Designing a Minibinder Against FAM136A

A lone phenylalanine sits among the aliphatic and polar side chains of a helical binding site on our target, protein FAM136A. A 63-residue minibinder lays two helices across this site.

Target sequence: MFRCSADCCENDKASMQQVHHCIERCHAPLAQAQAVVTKELERFQDRLARCTMHCNDKAKDSLDSGSKEQQVKQQLESCVTKCVDDHMHLIPSMTKKMKETLAAITQ

Starting binder: MEEIRRIFSRLRRELIAALTRLVFSPDDPGDPDARAARRAIARAFRRFRRALQPALIRYIRNN

In silico complex, binder last:
């Protein structure tokens, strides 16, 4: 980041507007990286939310079918725990995808 | 990864509490208890995203 901005100042013939624009381009990779992470996290969170809402639907069906309250609570807890654990195990692959996307941007 | 595991553990606890409340609430969209449970779910995911995003950036930078 510092080296990129310093390189912008090396051209004595550049106008102040040209130098300012060059420095703005140095910050673009950081903003792009934040956007990639935000987008991937949003998709990931949406999948996890859908998984847990499916757990809610199944628990509601069991309650409506006459299952005991404690049984329904245990079913819900087990289902949500599985959703969360499965998605936690996806973190390494999601991170790898993010790195690949970021590498493609910075070429 | 320890930081990321703690973030997921907090989400699990918050979601179990909020979803239990939602399951046992009346099946009425306007029910105040059901609305409160839905807000608690939304808050849990907001906290999760707010914590997870910088943890992922640190993990990417360090690996």
């Amino acid at each position: 980041m510092f080296r990129c901005s310093a390189d912008c100042c090396e051209n004595d013939k550049a106008s102040m507007q040209q130098v300012h624009h060059c420095i703005e381009r140095c910050h673009a990779p950081l903003a792009q990286a934040q956007a990639v992470v935000t987008k991937e996290l949003e998709r990931f969170q949406d999948r996890l939310a859908r998984c847990t809402m499916h757990c809610n639907d199944k628990a509601k069906d069991s309650l409506d079918s006459g299952s005991k309250e404690q049984q329904v609570k245990q079913q819900l807890e087990s289902c949500v725990t599985k959703c969360v654990d499965d998605h936690m195990h996806l973190i390494p692959s999601m991170t790898k995808k993010m790195k690949e996307t970021l590498a493609a941007i910075t070429q | 990864m320890e930081e990321i595991r703690r973030i997921f553990s907090r989400l699990r606890r918050e979601l179990i509490a909020a979803l239990t409340r939602l399951v046992f609430s009346p099946d009425d969209p306007g029910d105040p208890d059901a609305r409160a449970a839905r807000r608690a779910i939304a808050r849990a995911f907001r906290r999760f995203r707010r914590a997870l995003q910088p943890a992922l950036i640190r993990y990417i930078r360090n690996n």

That phenylalanine is target F44, which forms a largely hydrophobic patch with V84, H87, M88 and I91. Binder helix 1 runs from this patch toward target L63 and V72, while helix 2 passes target L48, L41 and M98. Every structure and outcome here comes from computation, and none from experiment. Mutations are always in the binder, and each mutant is built on and compared with the incumbent, the best design so far.

Mutant 1. F8N changes the helix 1 ring lying against target F44, V84, H87, M88 and I91, and Q53S shortens a helix 2 residue that hydrogen-bonds to target T38 and touches L41. With these mutations, predicted affinity falls sharply. The binder can no longer be placed reliably on the target. Burying a small amide in place of a ring is a plausible cause, although Q53S may share the blame.

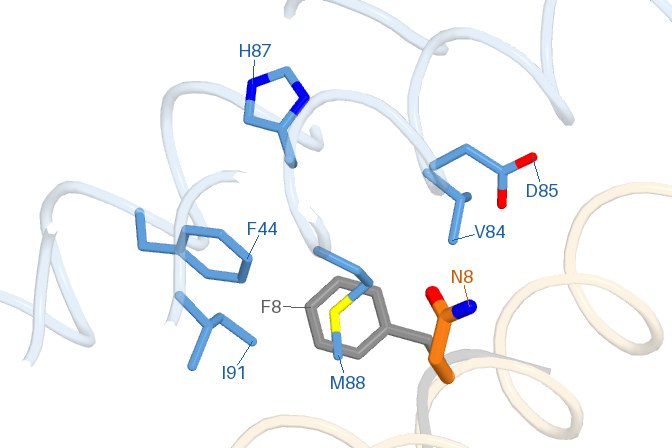
F8N, with the old side chain gray, the new one orange, and target residues including F44, V84 and I91 blue. These views use one predicted model apiece and draw its polar contacts as dashes; the text follows the consensus of the predictions, so the two can differ.

Mutant 2. Q53E puts a charge on the residue that meets target T38 and L41. In the prediction, it appears to boost binding, and this mutant becomes the incumbent. Glutamate keeps the same hydrogen bond and packing, so the contacts do not explain the gain. A carboxylate may simply be a better acceptor for the threonine hydroxyl.

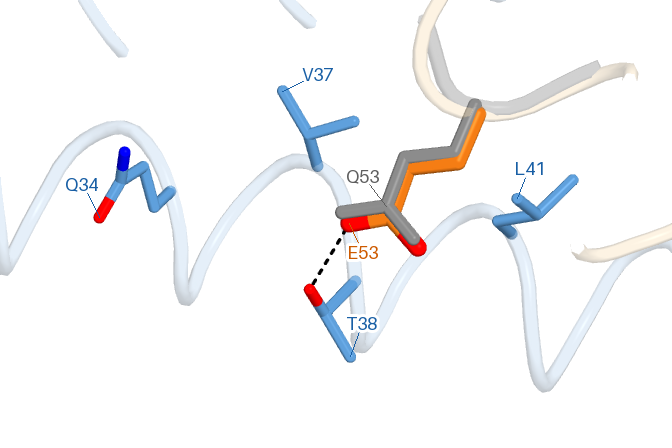
Q53E beside target Q34, V37, T38 and L41.

Mutant 3. F8Y adds a hydroxyl to the ring in the target's F44 patch, and R61L replaces a helix 2 arginine with no lasting target contact. The pair leaves the design a stronger predicted binder, and both mutations carry forward. Y8 loses target F44 but hydrogen-bonds to H87. L61 reaches target A33, while binder L56 and I57 pick up target V37 and Q34, respectively. Better seating of the end of helix 2 could explain the gain, but neither mutation is tested alone.

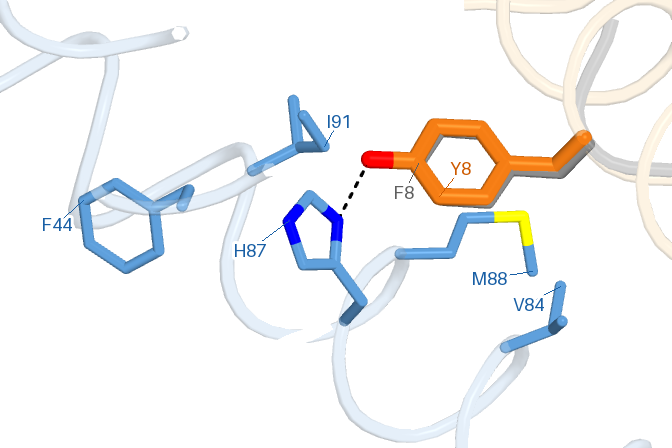
F8Y among target F44, V84, H87, M88 and I91.

Mutant 4. In helix 1, R12M replaces an arginine resting on target T81 and V84, and V23Y enlarges a valine that touches target N56, A59 and K60. With both, computed affinity drops steeply, and the incumbent stays. No dependable bound structure emerges. Tyrosine may be too bulky for the valine's space, though the two effects cannot be separated.

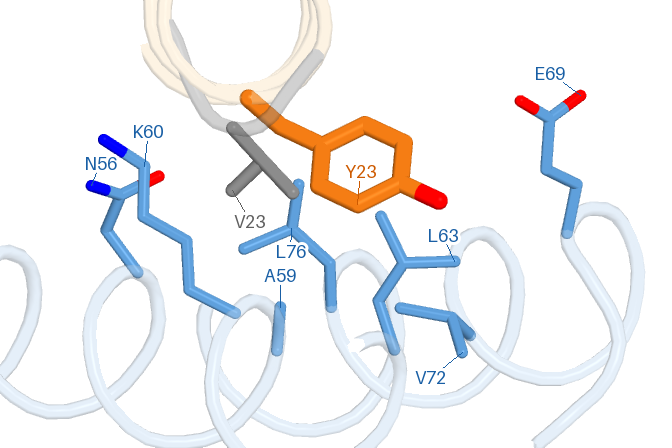
V23Y near target N56, A59, K60 and L76.

Mutant 5. R5W alters a helix 1 contact with target M88, and Y8H shrinks the ring that meets target V84, H87, M88 and I91. As modelled, the pair appears to compromise binding severely and is discarded. W5 still touches target M88, but H8 loses target H87, and binder L56 parts from target I91. A smaller, more polar ring may suit this patch poorly, or tryptophan may disturb its edge.

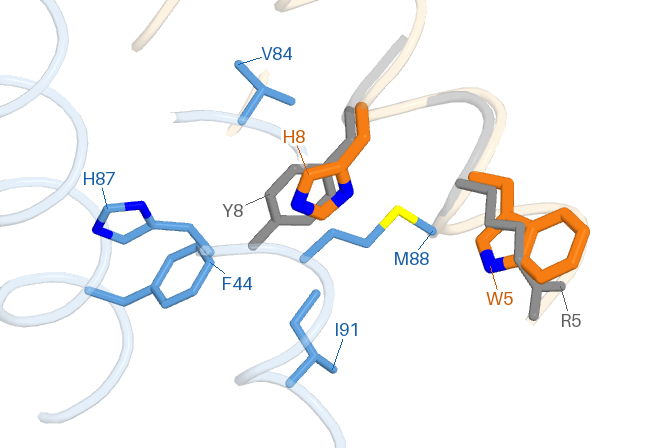
Y8H and R5W with target F44, H87, M88 and I91.

Mutant 6. Y8F removes the hydroxyl from the ring hydrogen-bonded to target H87, and I16A trims a helix 1 side chain lying on target E77 and V80. These leave a weaker predicted binder, so the incumbent holds. F8 regains target F44, but A16 only grazes target V80, and binder I4 and L56 both lose target I91. A gap beneath the middle of helix 1 is a reasonable, if unproven, explanation.

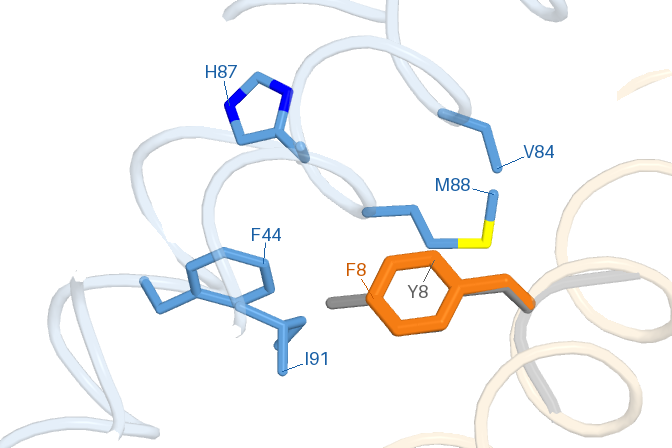
Y8F among target F44, V84, H87, M88 and I91.

Mutant 7. L22F enlarges a helix 1 residue that skims target M53, N56 and K60. D27M replaces a loop aspartate that forms a salt bridge with target K60 but also lies near the like charge of target D64. With these mutations, expected affinity falls, and neither is kept. F22 rests on target N56 and K60, and M27 on K60 too. The added packing may not repay the lost salt bridge.

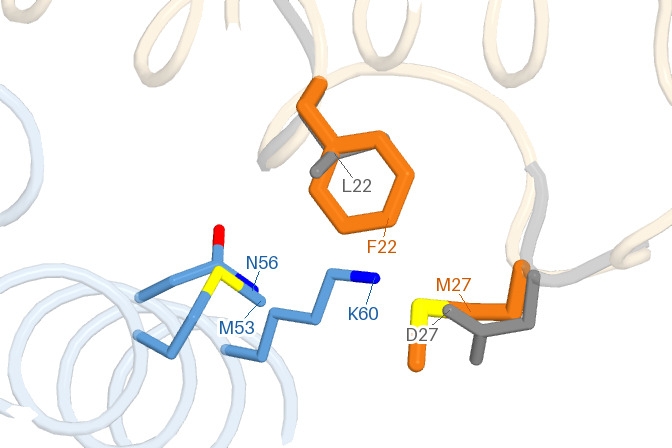
L22F and D27M beside target M53, N56 and K60.

Mutant 8. Y8F again changes the ring bonded to target H87, now with L19Q at a helix 1 position touching target N56 and L76. By the calculation, the pair appears to boost binding, giving a new incumbent. F8 recovers target F44. Q19 hydrogen-bonds to target N56 and to both the side chain and backbone of T52, while touching M53 and L76. Binder L15 also settles on target T52. Either the restored ring contact or the polar network could be responsible.

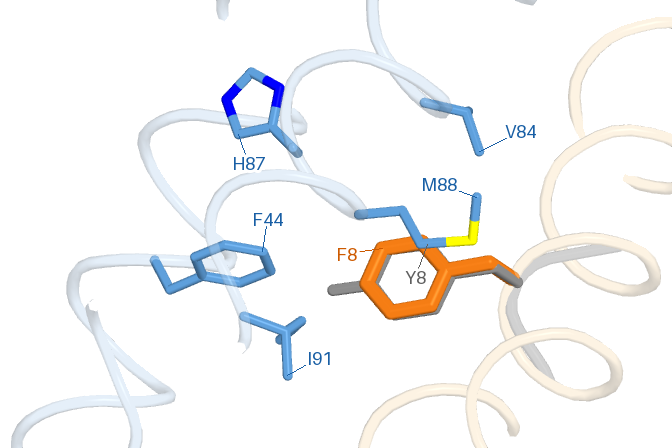
Y8F against target F44, V84, H87, M88 and I91.

Mutant 9. F24L changes the helix 1 ring covering target L63, E69, V72 and K73, and F45R changes the helix 2 ring on target Q45, L48 and A49. They leave an about equally good predicted binder and are not adopted. L24 retains only target E69. R45 makes hydrogen bonds involving backbone atoms with target Q45 and A49, and reaches M53. These new contacts may offset the lost packing, or neither ring may be essential.

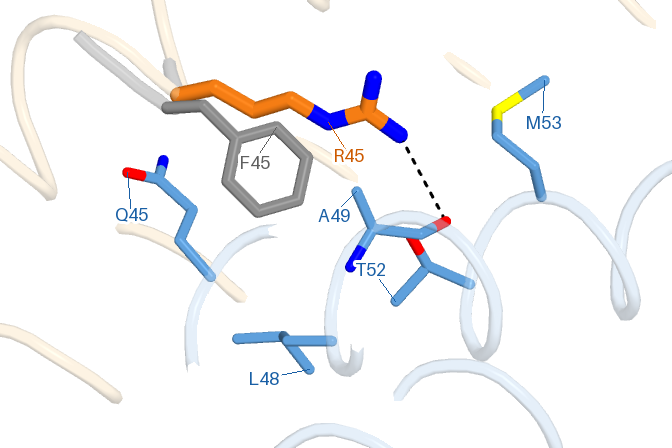
F45R near target Q45, L48, A49 and M53.

Mutant 10. F45Q removes the same ring from target Q45, L48 and A49, while R49Q replaces a helix 2 arginine that bonds to the backbone of target T38 and touches E42. With both, predicted affinity stays about where it was, and the incumbent remains. Binder Q45 makes a backbone hydrogen bond with target Q45, and binder Q49 lies against target L41 and Q45. This stretch seems tolerant of polar side chains.

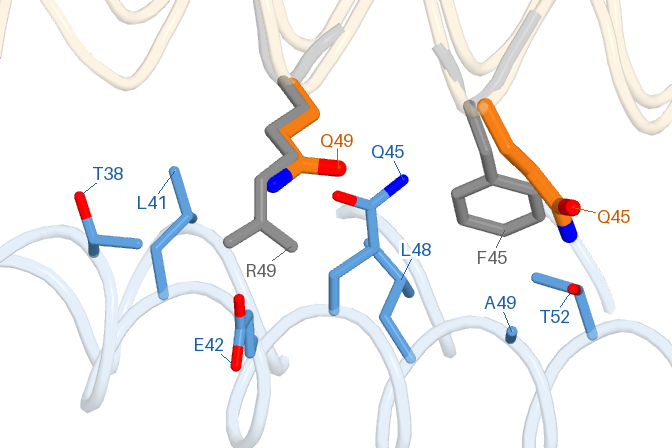
F45Q and R49Q with target T38, L41, E42, Q45 and L48.

Mutant 11. R12K swaps the basic residue on target T81 and V84, and I60L reshapes a helix 2 contact with target A33, T95, M98 and K99. In the model, the pair appears neutral and is set aside. K12 keeps its packing and adds a salt bridge to target D85, while L60 trades target A33 and T95 for V37. Both mutations preserve side-chain character, which probably explains the similar result.

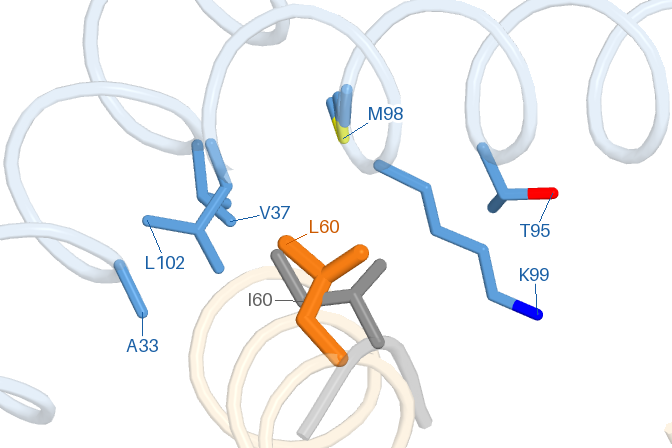
I60L among target A33, V37, T95, M98 and K99.

Mutant 12. R49M removes the charge from the residue that meets target E42 and the T38 backbone. It leaves a binder predicted to be about as good, and the incumbent stands. M49 lies on target L41 and Q45, just as glutamine does there. Since all three side chains fare alike, the arginine's hydrogen bond looks replaceable.

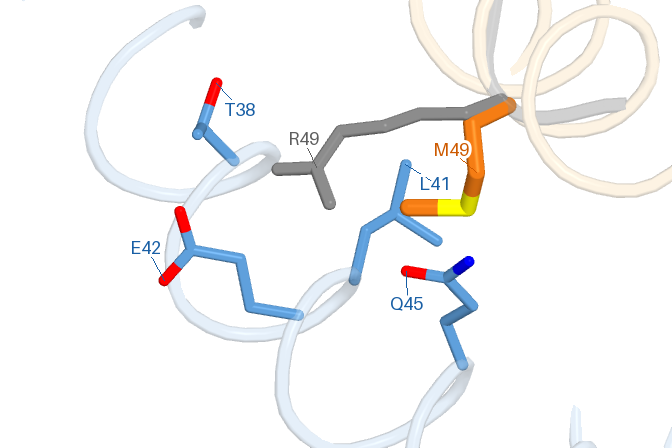
R49M beside target T38, L41, E42 and Q45.

Mutant 13. Q19L takes away the amide bonded to target T52 and N56, and I57V shortens a helix 2 residue on target Q34 and V37. With these, computed affinity is essentially unchanged, and neither carries forward. L19 touches target T52, N56 and L76 without hydrogen bonds, and V57 keeps both partners. Unless valine hides a loss, this cautions against crediting glutamine alone for mutant 8. Its bonds may do little more than repay the cost of shedding water.

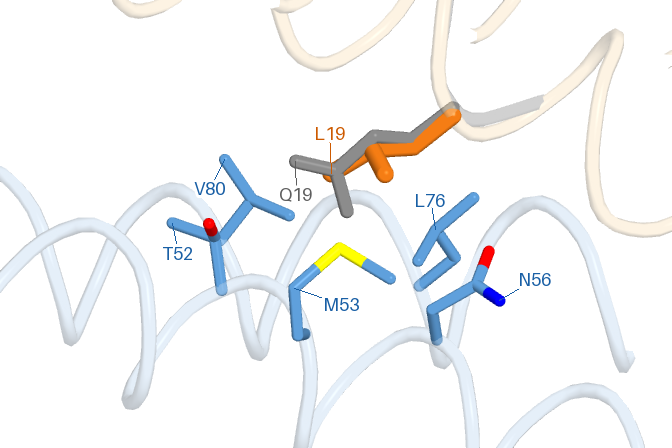
Q19L near target T52, M53, N56 and L76.

Mutant 14. F45M and F48H replace neighbouring helix 2 rings that both touch target L48, the first also meeting Q45 and A49. As calculated, the pair appears neutral, so the incumbent continues. M45 keeps all three partners, and H48 exchanges its packing for a hydrogen bond to target Q45. Neither position seems to require phenylalanine.

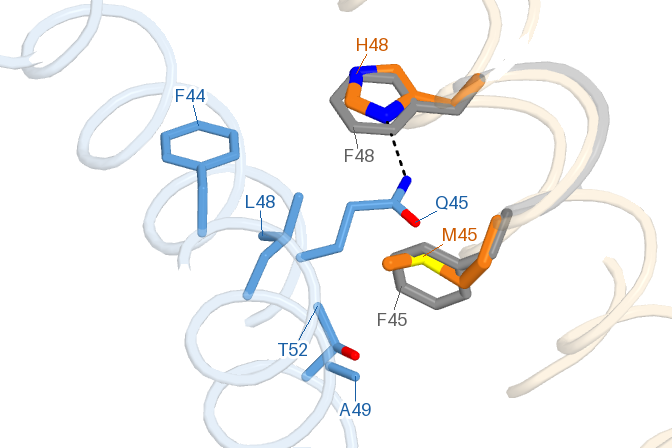
F45M and F48H with target F44, Q45, L48 and A49.

Mutant 15. I4R introduces a charge early in helix 1, where isoleucine touches target I91. It leaves a comparable predicted binder and is not retained. R4 still lies on target I91, presumably through its aliphatic stem, which would let the charged tip stay in water.

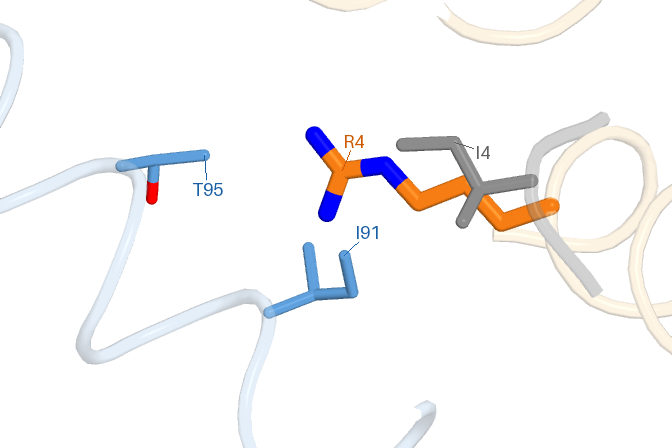
I4R beside target I91 and T95.

Mutant 16. R12I puts a branched hydrophobic residue where arginine meets target T81 and V84. With it, expected affinity holds roughly steady, and the incumbent is kept. I12 touches only target V84, which binder L11 now reaches as well. Positive charge seems unnecessary here, which points toward V23Y as the likelier problem in mutant 4.

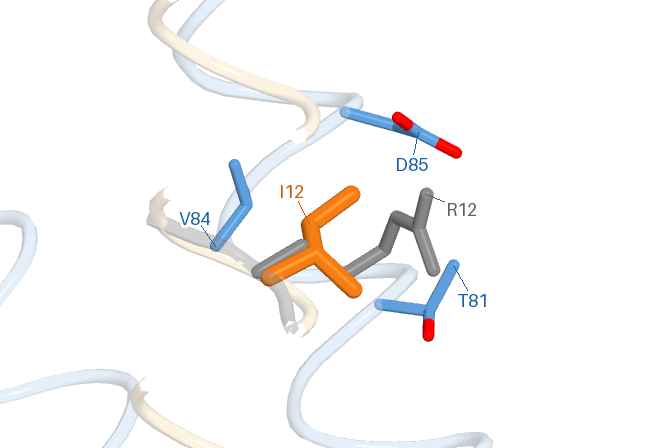
R12I near target T81, V84 and D85.

Mutant 17. R5W again replaces the arginine on target M88, and L11R changes a helix 1 leucine that just brushes target L48. In the prediction, the pair appears to compromise binding greatly and is rejected. W5 spreads over target M88, I91 and P92, while R11 finds no stable partner. Binder L15 loses target T52, and binder Q19 loses its bond to that residue's backbone, suggesting that helix 1 shifts. Both mutants containing R5W fare very poorly, making it suspect, but it is never tested alone.

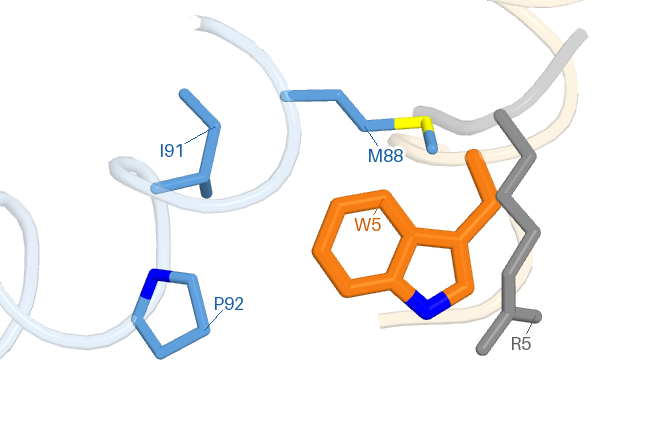
R5W beside target M88, I91 and P92.

The best design overall is mutant 8, which differs from the start by L19Q, Q53E and R61L, with position 8 back at phenylalanine. It is predicted to bind far better than the starting design, and its interface is modelled with confidence.

Final binder: MEEIRRIFSRLRRELIAAQTRLVFSPDDPGDPDARAARRAIARAFRRFRRALEPALIRYILNN

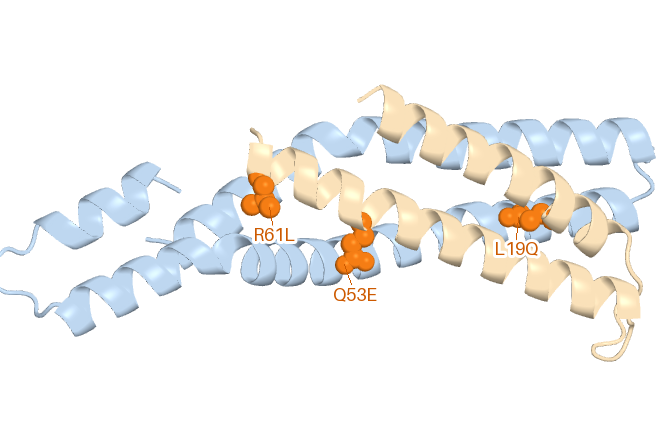
The final complex, with the target pale blue, the binder pale orange, and side chains that differ from the start as orange spheres.

Along binder helix 1, the predictions favor a six-membered aromatic ring at position 8, with phenylalanine reaching target F44. They also favor designs that keep isoleucine at 16 against target V80, a compact valine at 23, and the loop aspartate at 27 beside target K60. Position 19 appears to accept either glutamine or leucine. On helix 2, glutamate at 53, facing target T38, is the only predicted gain traced to a single mutation. Leucine at 61, on target L30 and A33 in the final complex, is a likely contributor. Binder positions 4, 12, 45, 48 and 49 look permissive.

The predictions disfavor designs with asparagine or histidine at binder position 8, tryptophan at 5, arginine at 11, alanine at 16, tyrosine at 23, or L22F together with D27M, although each warning rests on paired mutations. Extra hydrogen bonds and salt bridges do not reliably raise predicted affinity. The favored binder keeps helix 1 closely fitted to the target and extends hydrophobic contact to the end of helix 2.